# An antibody Fv against a DUF4440 protein

The starting design was an antibody Fv modeled against a DUF4440 domain-containing protein from Janthinobacterium. It straddled a target loop, with the heavy chain also reaching neighboring strands and both chains meeting an adjacent helix. All structures and binding changes here came from computation, and none was measured.

Target sequence: MWKSVSARSCLAAASLAALAACSTSNETAHQQSFSKAPEQLKKQIEHMDEALFGAFNACDVAAFTNYLTPDVEFYHDEGGLMLSADSQAEGLKMRCAEQSKNGELRRELVKASLEVHPIKNYGAVEIGTHNFYRTLPGKPEKLTTVAKFMHIWQQDGKQWRVSRIISYAHSAPN

Starting design: VH: QVQLQESGPGLVKPSETLSLTCTVSGSSINDGSIHWVRQPPGKGLEGLGVISSDELIFYNSALMSRVTISKDNSKSQVSLKMSSLTAADTAVYYCARKYGLVGMDVWGQGTTVTVSS VL: DIQMTQSPSSLSASLGDRVTISCSASQGVQVRLNWYQQKPDGTVKLLIYYISKLYSGVPSRFSGSGSGTDYTLTISSLQPEDIATYYCQQDLYWRATFGGGTKLEIK

This is the structural model for those sequences.
């Protein structure tokens, strides 16, 4: 059988002809995005983590914000709760504007720690450890913090955006 | 019992640099963020800046050209340096800890700094 | 920085009165709105965090409310030990800003 498309999911109560409305709703592979082999999903989320934190590390506020859902929630074990992508963008903008004094901040995923699990019909959960490096003006880069994290990734077609950010267990490096 | 203790000189001269330390006892220095807050005589509380457990620093934008906050984990201390002092910097200086969503729940007793020639 | 405007700057009230103190932010602060009490000896204590949550040991006569940019501290029945200056404070983007304070006196 070629690609299965549920005619019911395309045929809302509206009187639209099923042919016009549902033939390519993009969900023909919907379980497929979430039912891919665990290795494929892990590679996808690792790529998305690199894109998100590549933007964070480069102080590219627009790109960073594009990887967040508008209603993203950020839970920080020390800083508490911050709501919305607009607030995340403003927070990054403020830190980056002070880089000449405070130094650069770089986040690094500890790849060996990465776990990725599907969330049926929604996206994925990403769990791991990440490192933070500071580069003070005129000084070499220094590892300053190790923490655990969890991201909830939402998939919308080909786009992936983080809807929940949790960063916790912050400690000095060994 | 978490306690914060400010220490530093009580009298400094104009144009000099103020150096204060905040010593944290009864918990890890990394169990929350540490704020510096001052209060000039007869005036309100003014935040100077904060350092997080992962050493992110955010300053009062009006003062950031003169204020530096740093942390020494081995001594359980957070430091405040303020350059180019004037009489307007005369104040009581507090450090305070913020833990999660709870506001600044532990305050030091404050240290009085007088800027005078 | 987010500016906090507090009113009134001072007020006198009788024992047992209901007292309200207003706080307005230059932009929304979400849930990051706190209230502090500063006693005449300079001691600062957290009263309310997260808009309306009483900190441990704070009497139930204190309450907080509000949303968006407008917030209120209420003392339902004024007691002698409530002589203090009260501050609202926000830290949405980590840096704390305070209202100008409300000095409360009992007549």
């Amino acid at each position: 059988m070629w690609k299965s498309v549920s005619a019911r999911s395309c045929l809302a109560a509206a009187s639209l002809a099923a042919l016009a409305a549902c033939s390519t709703s993009n969900e023909t592979a919907h379980q497929q995005s979430f039912s891919k082999a665990p290795e494929q999903l892990k590679k996808q989320i690792e790529h998305m983590d690199e894109a998100l934190f590549g933007a964070f590390n480069a102080c590219d506020v627009a790109a960073f914000t594009n990887y967040l859902t508008p209603d993203v929630e950020f839970y920080h074990d020390e800083g508490g709760l911050m709501l919305s992508a607009d607030s995340q963008a403003e927070g990054l903008k403020m830190r980056c504007a002070e880089q000449s004094k405070n130094g650069e901040l770089r986040r690094e995923l500890v790849k060996a720690s990465l776990e990725v699990h599907p969330i049926k019909n929604y996206g994925a959960v990403e769990i791991g450890t990440h490192n933070f490096y500071r580069t003070l003006p005129g000084k070499p880069e220094k590892l300053t913090t190790v923490a655990k994290f969890m991201h909830i990734w939402q998939q919308d077609g080909k786009q992936w955006r983080v809807s929940r950010i949790i960063s916790y267990a912050h400690s000095a490096p060994n | 019992q978490v306690q914060l203790q400010e220490s530093g000189p009580g009298l400094v001269k104009p144009s000099e640099t103020l150096s204060l330390t905040c010593t944290v006892s009864g918990s890890s220095i990394n169990d929350g963020s540490i704020h510096w807050v001052r209060q000039p005589p007869g005036k309100g509380l003014e935040g100077l800046g904060v350092i997080s457990s992962d050493e992110l620093i955010f300053y009062n934008s009006a003062l950031m050209s003169r204020v530096t906050i740093s942390k020494d984990n081995s001594k359980s201390q957070v430091s405040l340096k303020m350059s180019s002092l004037t009489a307007a910097d005369t104040a009581v200086y507090y450090c305070a800890r913020k833990y999660g969503l709870v506001g600044m729940d532990v305050w030091g007793q404050g240290t009085t700094v007088t800027v005078s020639s | 920085d987010i500016q906090m405007t507090q009113s009134p700057s001072s007020l006198s009230a009788s024992l047992g009165d209901r007292v309200t103190i207003s706080c307005s932010a230059s932009q929304g602060v979400q849930v990051r709105l706190n209230w502090y009490q500063q006693k005449p000896d300079g001691t600062v204590k957290l009263l309310i965090y997260y808009i309306s949550k009483l900190y441990s040991g704070v009497p139930s006569r204190f309450s907080g409310s509000g949303s968006g940019t407008d917030y209120t501290l209420t003392i339902s029945s004024l007691q002698p030990e409530d002589i203090a200056t009260y501050y609202c404070q926000q830290d949405l983007y980590w840096r704390a800003t305070f209202g100008g304070g409300t000095k409360l006196e009992i007549k």

Numbering is sequential along each chain. Binder residues are labeled heavy or light, and the others belong to the target. The loop ran from Asp77 to Ser84 and the helix from Ser87 to Asn102. Each mutant was compared with the template, meaning the best design so far.

## The loop and its surroundings

Grafting the replacement of light tryptophan 94 to lysine onto the template left its predicted grip about unchanged. The CDR-L3 indole had rested on His76, Glu78 and Gly79, whereas lysine only grazed Gly79. A backbone hydrogen bond between heavy Ser53 and Glu78 also disappeared. The contacts did not explain this tolerance, and tryptophan stayed.

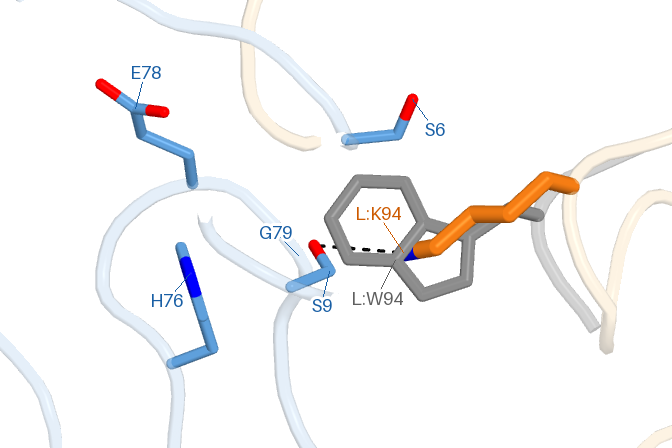
Light tryptophan 94 to lysine, with the old side chain gray, the new one orange, and target residues including His76, Glu78 and Gly79 blue. In every panel, a dashed line is a polar contact in that particular model; the text counts only contacts that most of the models share.

The mutant combining heavy asparagine 30 to tryptophan and heavy aspartate 54 to serine seemed, in prediction, to bind more strongly. In CDR-H1, asparagine had made no lasting contact, but tryptophan reached Ser171 and Ala172. In CDR-H2, serine kept the packing on Thr145 while removing a negative charge near Glu78. Added surface and relieved repulsion were both plausible causes, and neither was isolated. Both replacements entered the template.

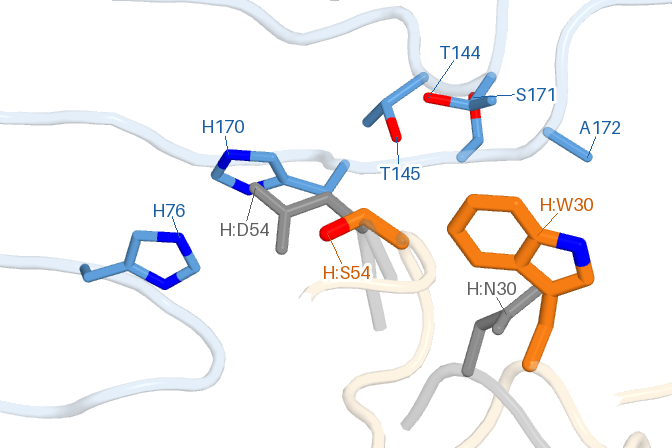
Heavy asparagine 30 to tryptophan and aspartate 54 to serine, with target Thr145, Ser171 and Ala172.

The modeling suggested that light glutamine 30 to lysine, together with light arginine 95 to tyrosine, greatly loosened binding. The CDR-L1 glutamine had packed on Leu83 and hydrogen-bonded to its backbone and to Ser87, while the CDR-L3 arginine had formed a salt bridge with Glu98. The mutant could not be placed reliably, so its contacts were unknown. Lysine cannot accept hydrogen bonds and tyrosine lacks a positive charge, so either might have been responsible. Both were discarded.

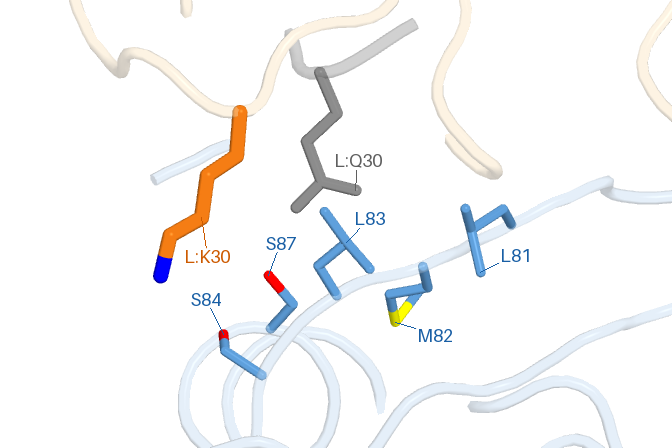
Light glutamine 30 to lysine, with target Leu83, Ser84 and Ser87.

## The helix face

Light tyrosine 93 to leucine was evaluated next, and this binder was predicted to bind far more weakly. The CDR-L3 tyrosine had spread across Met82, Ser87, Glu90, Gly91 and Met94, and hydrogen-bonded to Ser87. Leucine lost that bond and the packing on Met82 and Gly91. A flat ring probably covered this face better than a branched side chain, since glycine leaves a shallow patch on a helix. Tyrosine was kept.

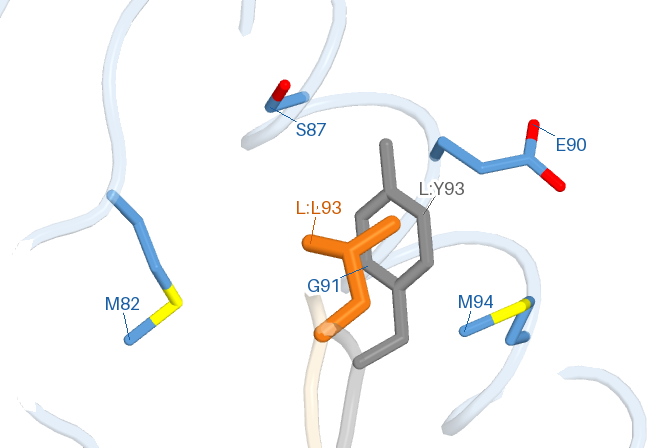
Light tyrosine 93 to leucine, with target Met82, Ser87, Glu90, Gly91 and Met94.

For heavy tyrosine 59 to tryptophan, the computed result was better binding than the template's. Both rings, on CDR-H2, lay against Lys101 and Asn102, and light Tyr93 lost its bond to Ser87, so no new contact accounted for the gain. The broader indole may have covered the lysine's hydrocarbon chain more fully. The replacement was carried forward.

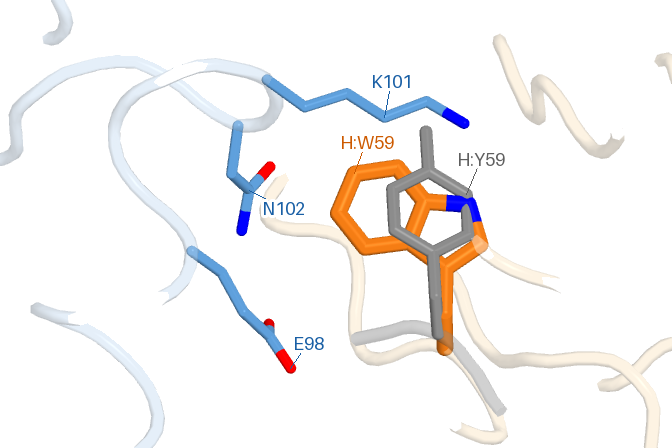
Heavy tyrosine 59 to tryptophan, with target Glu98, Lys101 and Asn102.

## The loop backbone and flanking strands

Introducing light arginine 32 to tyrosine sharply loosened the predicted grip. The CDR-L1 arginine had hydrogen-bonded to the backbone of Gly79 and Leu81, and the mutant had no dependable modeled position. A guanidinium group can donate to several carbonyls at once, which tyrosine presumably could not imitate. Arginine remained.

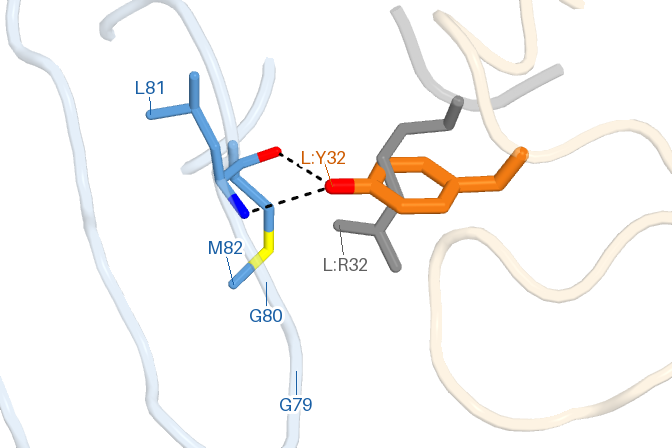
Light arginine 32 to tyrosine, with target Gly79, Gly80, Leu81 and Met82.

It appeared from the prediction that heavy glycine 32 to alanine with heavy leucine 56 to valine bound far less strongly. In CDR-H1, alanine brushed Glu78 as glycine had, and in CDR-H2, valine met Leu105 and Arg134 as leucine had. The contacts therefore offered no explanation. Alanine might have strained the backbone, or valine fitted less closely. Neither was kept.

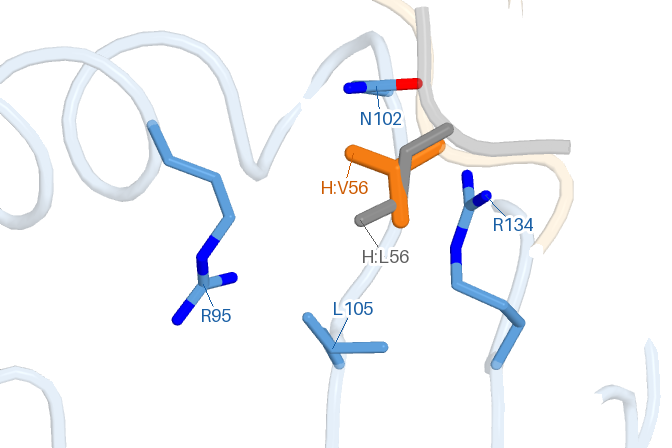
Heavy leucine 56 to valine, with target Leu105 and Arg134.

The modeled complex indicated that heavy glycine 100 to aspartate loosened binding. In the template, this CDR-H3 glycine only skimmed Asp77, Glu78 and Gly80. Aspartate sat beside the acidic pair, while heavy Ser33 and heavy Lys98 lost contacts with Glu78 and light Tyr50 lost its packing on Leu81. Repulsion or crowding probably disturbed the fit, and glycine was retained.

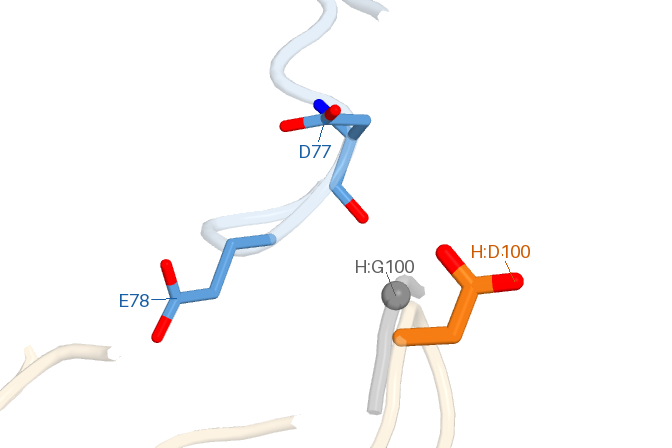
Heavy glycine 100 to aspartate, with target Asp77 and Glu78.

When light valine 31 to phenylalanine was evaluated, the binder was expected to bind more weakly. The CDR-L1 valine had lightly touched Leu81, and the ring merely grazed Leu83. Heavy Ser33 lost its contacts with Glu78, and heavy Trp30 left Ser171. The bulk may have shifted the Fv without adding useful packing, and valine stayed.

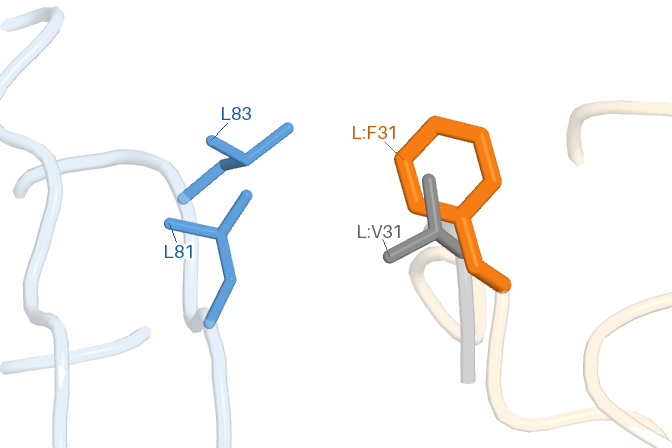
Light valine 31 to phenylalanine, with target Leu81 and Leu83.

Heavy leucine 101 to phenylalanine came out ahead of the template in predicted binding. In the template, this CDR-H3 leucine packed only on Gly80, whereas phenylalanine also reached Tyr75 and Leu81. Elsewhere, heavy Trp30 met Thr145, heavy Trp59 met Glu98, and heavy Ser54 exchanged its packing on Thr145 for a backbone hydrogen bond to Arg134. The ring likely filled a hydrophobic patch that leucine had left partly open. This mutant became the template.

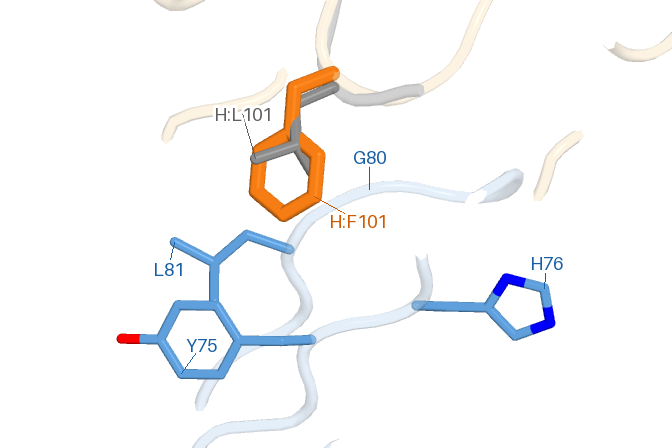
Heavy leucine 101 to phenylalanine, with target Tyr75, Gly80 and Leu81.

Placing heavy leucine 56 to methionine on the template made little difference to its predicted grip. Methionine kept the packing on Arg134 but traded Leu105 for the target's Arg95, and heavy Ser54 lost its bond to Arg134. One hydrophobic side chain apparently served about as well as the other, so leucine stayed.

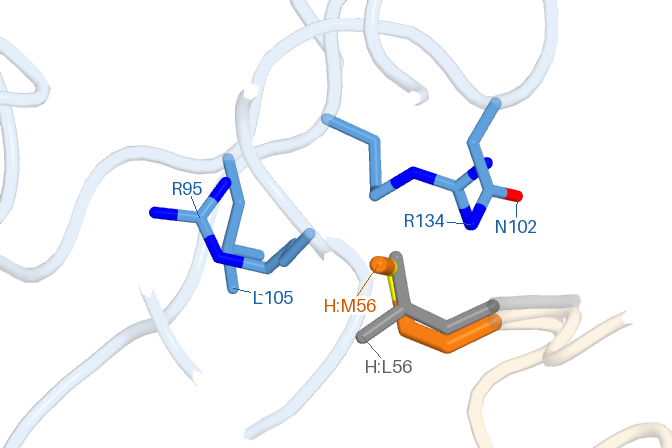
Heavy leucine 56 to methionine, with target Arg95, Leu105 and Arg134.

The mutant with light tyrosine 50 to methionine seemed to bind about as strongly as the template in the model. The CDR-L2 tyrosine had packed on Leu81 and hydrogen-bonded to its backbone, while methionine hardly reached it. Those contacts apparently contributed little, but with no gain, tyrosine was retained.

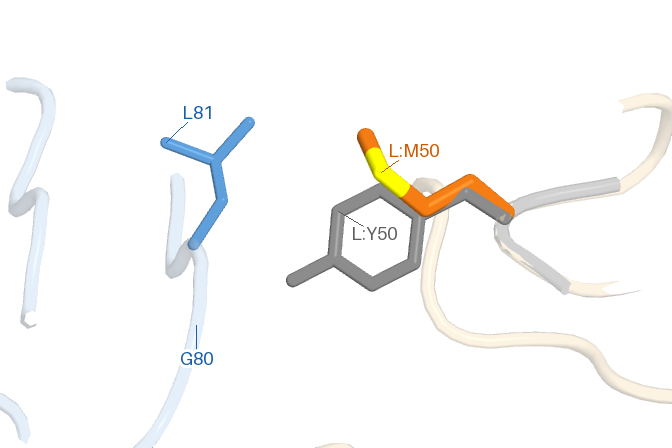
Light tyrosine 50 to methionine, with target Gly80 and Leu81.

## The loop-to-helix junction and other interface sites

Modeling suggested that light glutamine 30 to phenylalanine loosened binding greatly. The ring packed on Leu83 and Ser84 but could not reproduce glutamine's hydrogen bonds to Ser87 and the Leu83 backbone. Light Leu92 also lost its packing on Met82. This site seemed to need a polar partner, and the replacement was dropped.

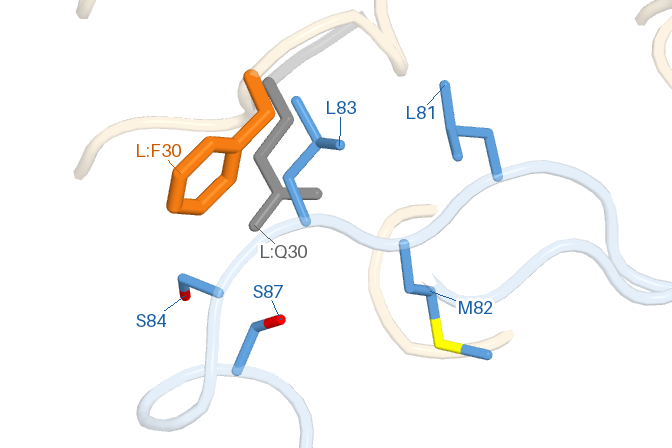
Light glutamine 30 to phenylalanine, with target Leu83, Ser84 and Ser87.

Heavy leucine 56 to methionine and light tyrosine 50 to methionine were then evaluated together, and predicted binding roughly matched the template's. Heavy Met56 kept leucine's partners, Leu105 and Arg134, and added the target's Arg95. Light Met50 made no persistent contact, giving up tyrosine's hold on Leu81. Replacements that were neutral separately remained so together, and the template stood.

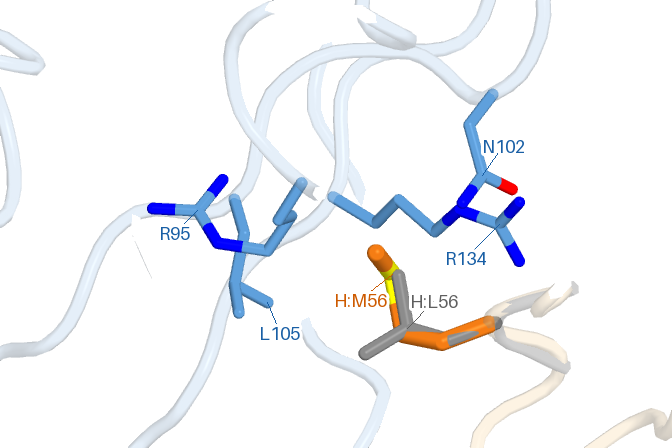
Heavy leucine 56 to methionine, with target Arg95, Leu105 and Arg134.

For heavy leucine 56 to glutamine with light tyrosine 93 to leucine, the computed outcome was worse. Heavy Gln56 kept Leu105 but lost Arg134. Light Leu93 lost Met82, Met94 and the hydrogen bond to Ser87, which the template's tyrosine had regained. Light Leu93 had already fared poorly alone on an earlier template, making it the likelier cause, although glutamine's share was unknown. Neither was adopted.

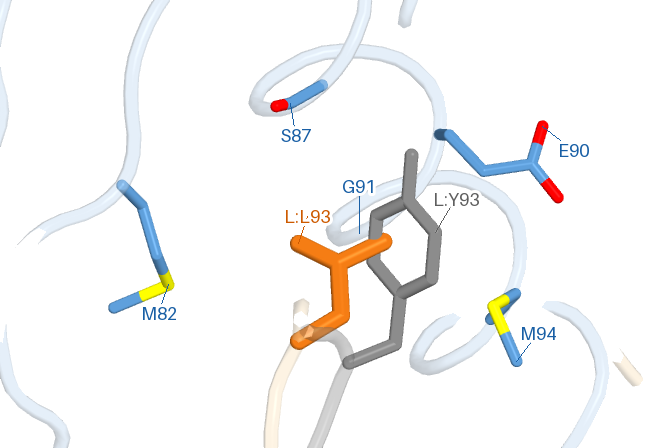
Light tyrosine 93 to leucine, with target Met82, Ser87, Glu90, Gly91 and Met94.

Grafting light glutamine 30 to glutamate onto the template improved its predicted grip. Glutamate preserved the contacts with Leu83 and Ser87 and added a hydrogen bond to Ser84. Light Val31 now packed on Leu83 and light Leu92 on Ser87, though light Tyr93 lost its bond to Ser87. A carboxylate readily accepts bonds from serine hydroxyls and backbone amides, which would also fit the poor results with phenylalanine and the lysine-containing pair. Glutamate joined the template.

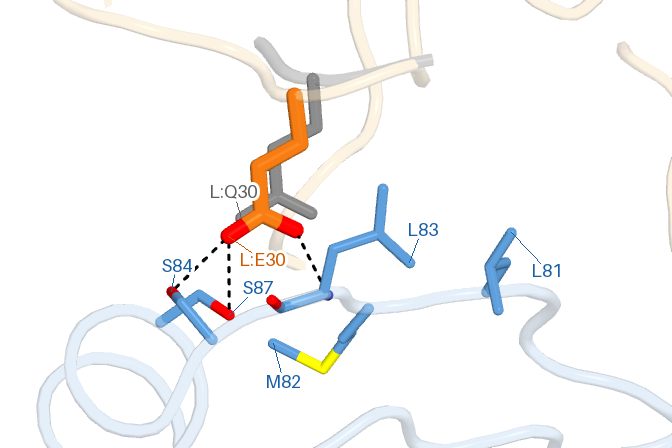
Light glutamine 30 to glutamate, with target Leu83, Ser84 and Ser87.

It seemed that light tyrosine 93 to phenylalanine bound about as strongly as the template in prediction. Phenylalanine covered the same residues, Met82, Ser87, Glu90, Gly91 and Met94, and light Gln27 gained a hydrogen bond to Glu90. Set beside the leucine mutants, this implied that the ring mattered more than the hydroxyl. Tyrosine stayed.

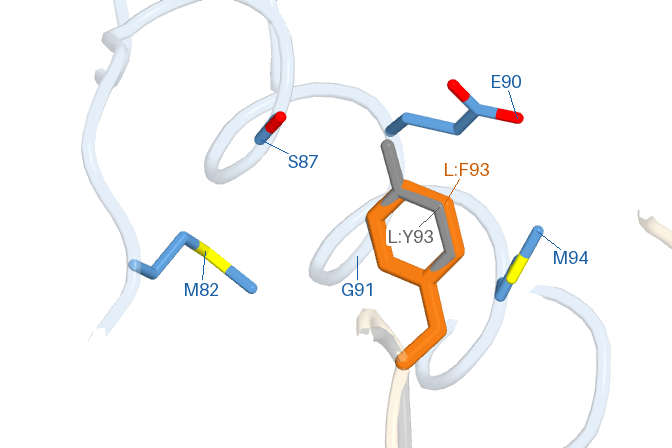
Light tyrosine 93 to phenylalanine, with target Met82, Ser87, Glu90, Gly91 and Met94.

## The whole interface

The best design carried heavy Trp30, Ser54, Trp59 and Phe101, together with light Glu30. It was predicted to bind far better than the starting design, with a confidently modeled interface.

Final design: VH: QVQLQESGPGLVKPSETLSLTCTVSGSSIWDGSIHWVRQPPGKGLEGLGVISSSELIFWNSALMSRVTISKDNSKSQVSLKMSSLTAADTAVYYCARKYGFVGMDVWGQGTTVTVSS VL: DIQMTQSPSSLSASLGDRVTISCSASQGVEVRLNWYQQKPDGTVKLLIYYISKLYSGVPSRFSGSGSGTDYTLTISSLQPEDIATYYCQQDLYWRATFGGGTKLEIK

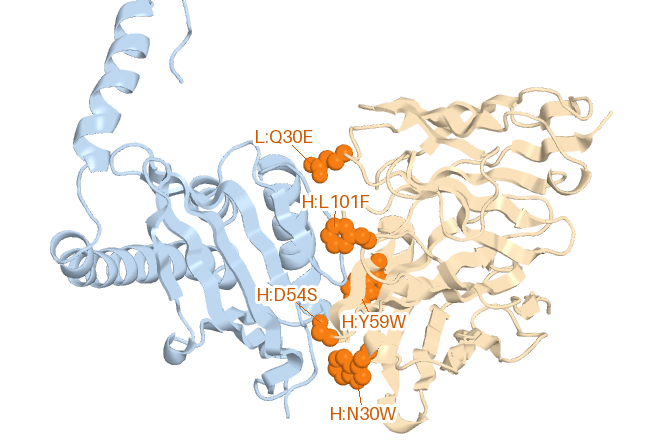
The final complex, with the target pale blue, the binder pale orange, and side chains differing from the start as orange spheres.

The predictions favored polar recognition of the target loop: arginine at light 32 for the backbone of Gly79 and Leu81, and glutamate at light 30 for Leu83, Ser84 and Ser87. Around these they favored aromatic packing, with tyrosine or phenylalanine at light 93 across the helix, tryptophan at heavy 59 against Lys101, and phenylalanine at heavy 101 against Tyr75 and Leu81. Heavy Trp30 and Ser54 were favored as a pair. The salt bridge from light Arg95 to Glu98 was retained but never tested alone.

Heavy 56 accepted leucine or methionine, and light 50 and light 94 each tolerated the replacement tried. The predictions argued against aspartate at heavy 100 beside Asp77 and Glu78, leucine at light 93, the pairing of heavy Ala32 with heavy Val56, and aromatic rings at light 30, 31 or 32.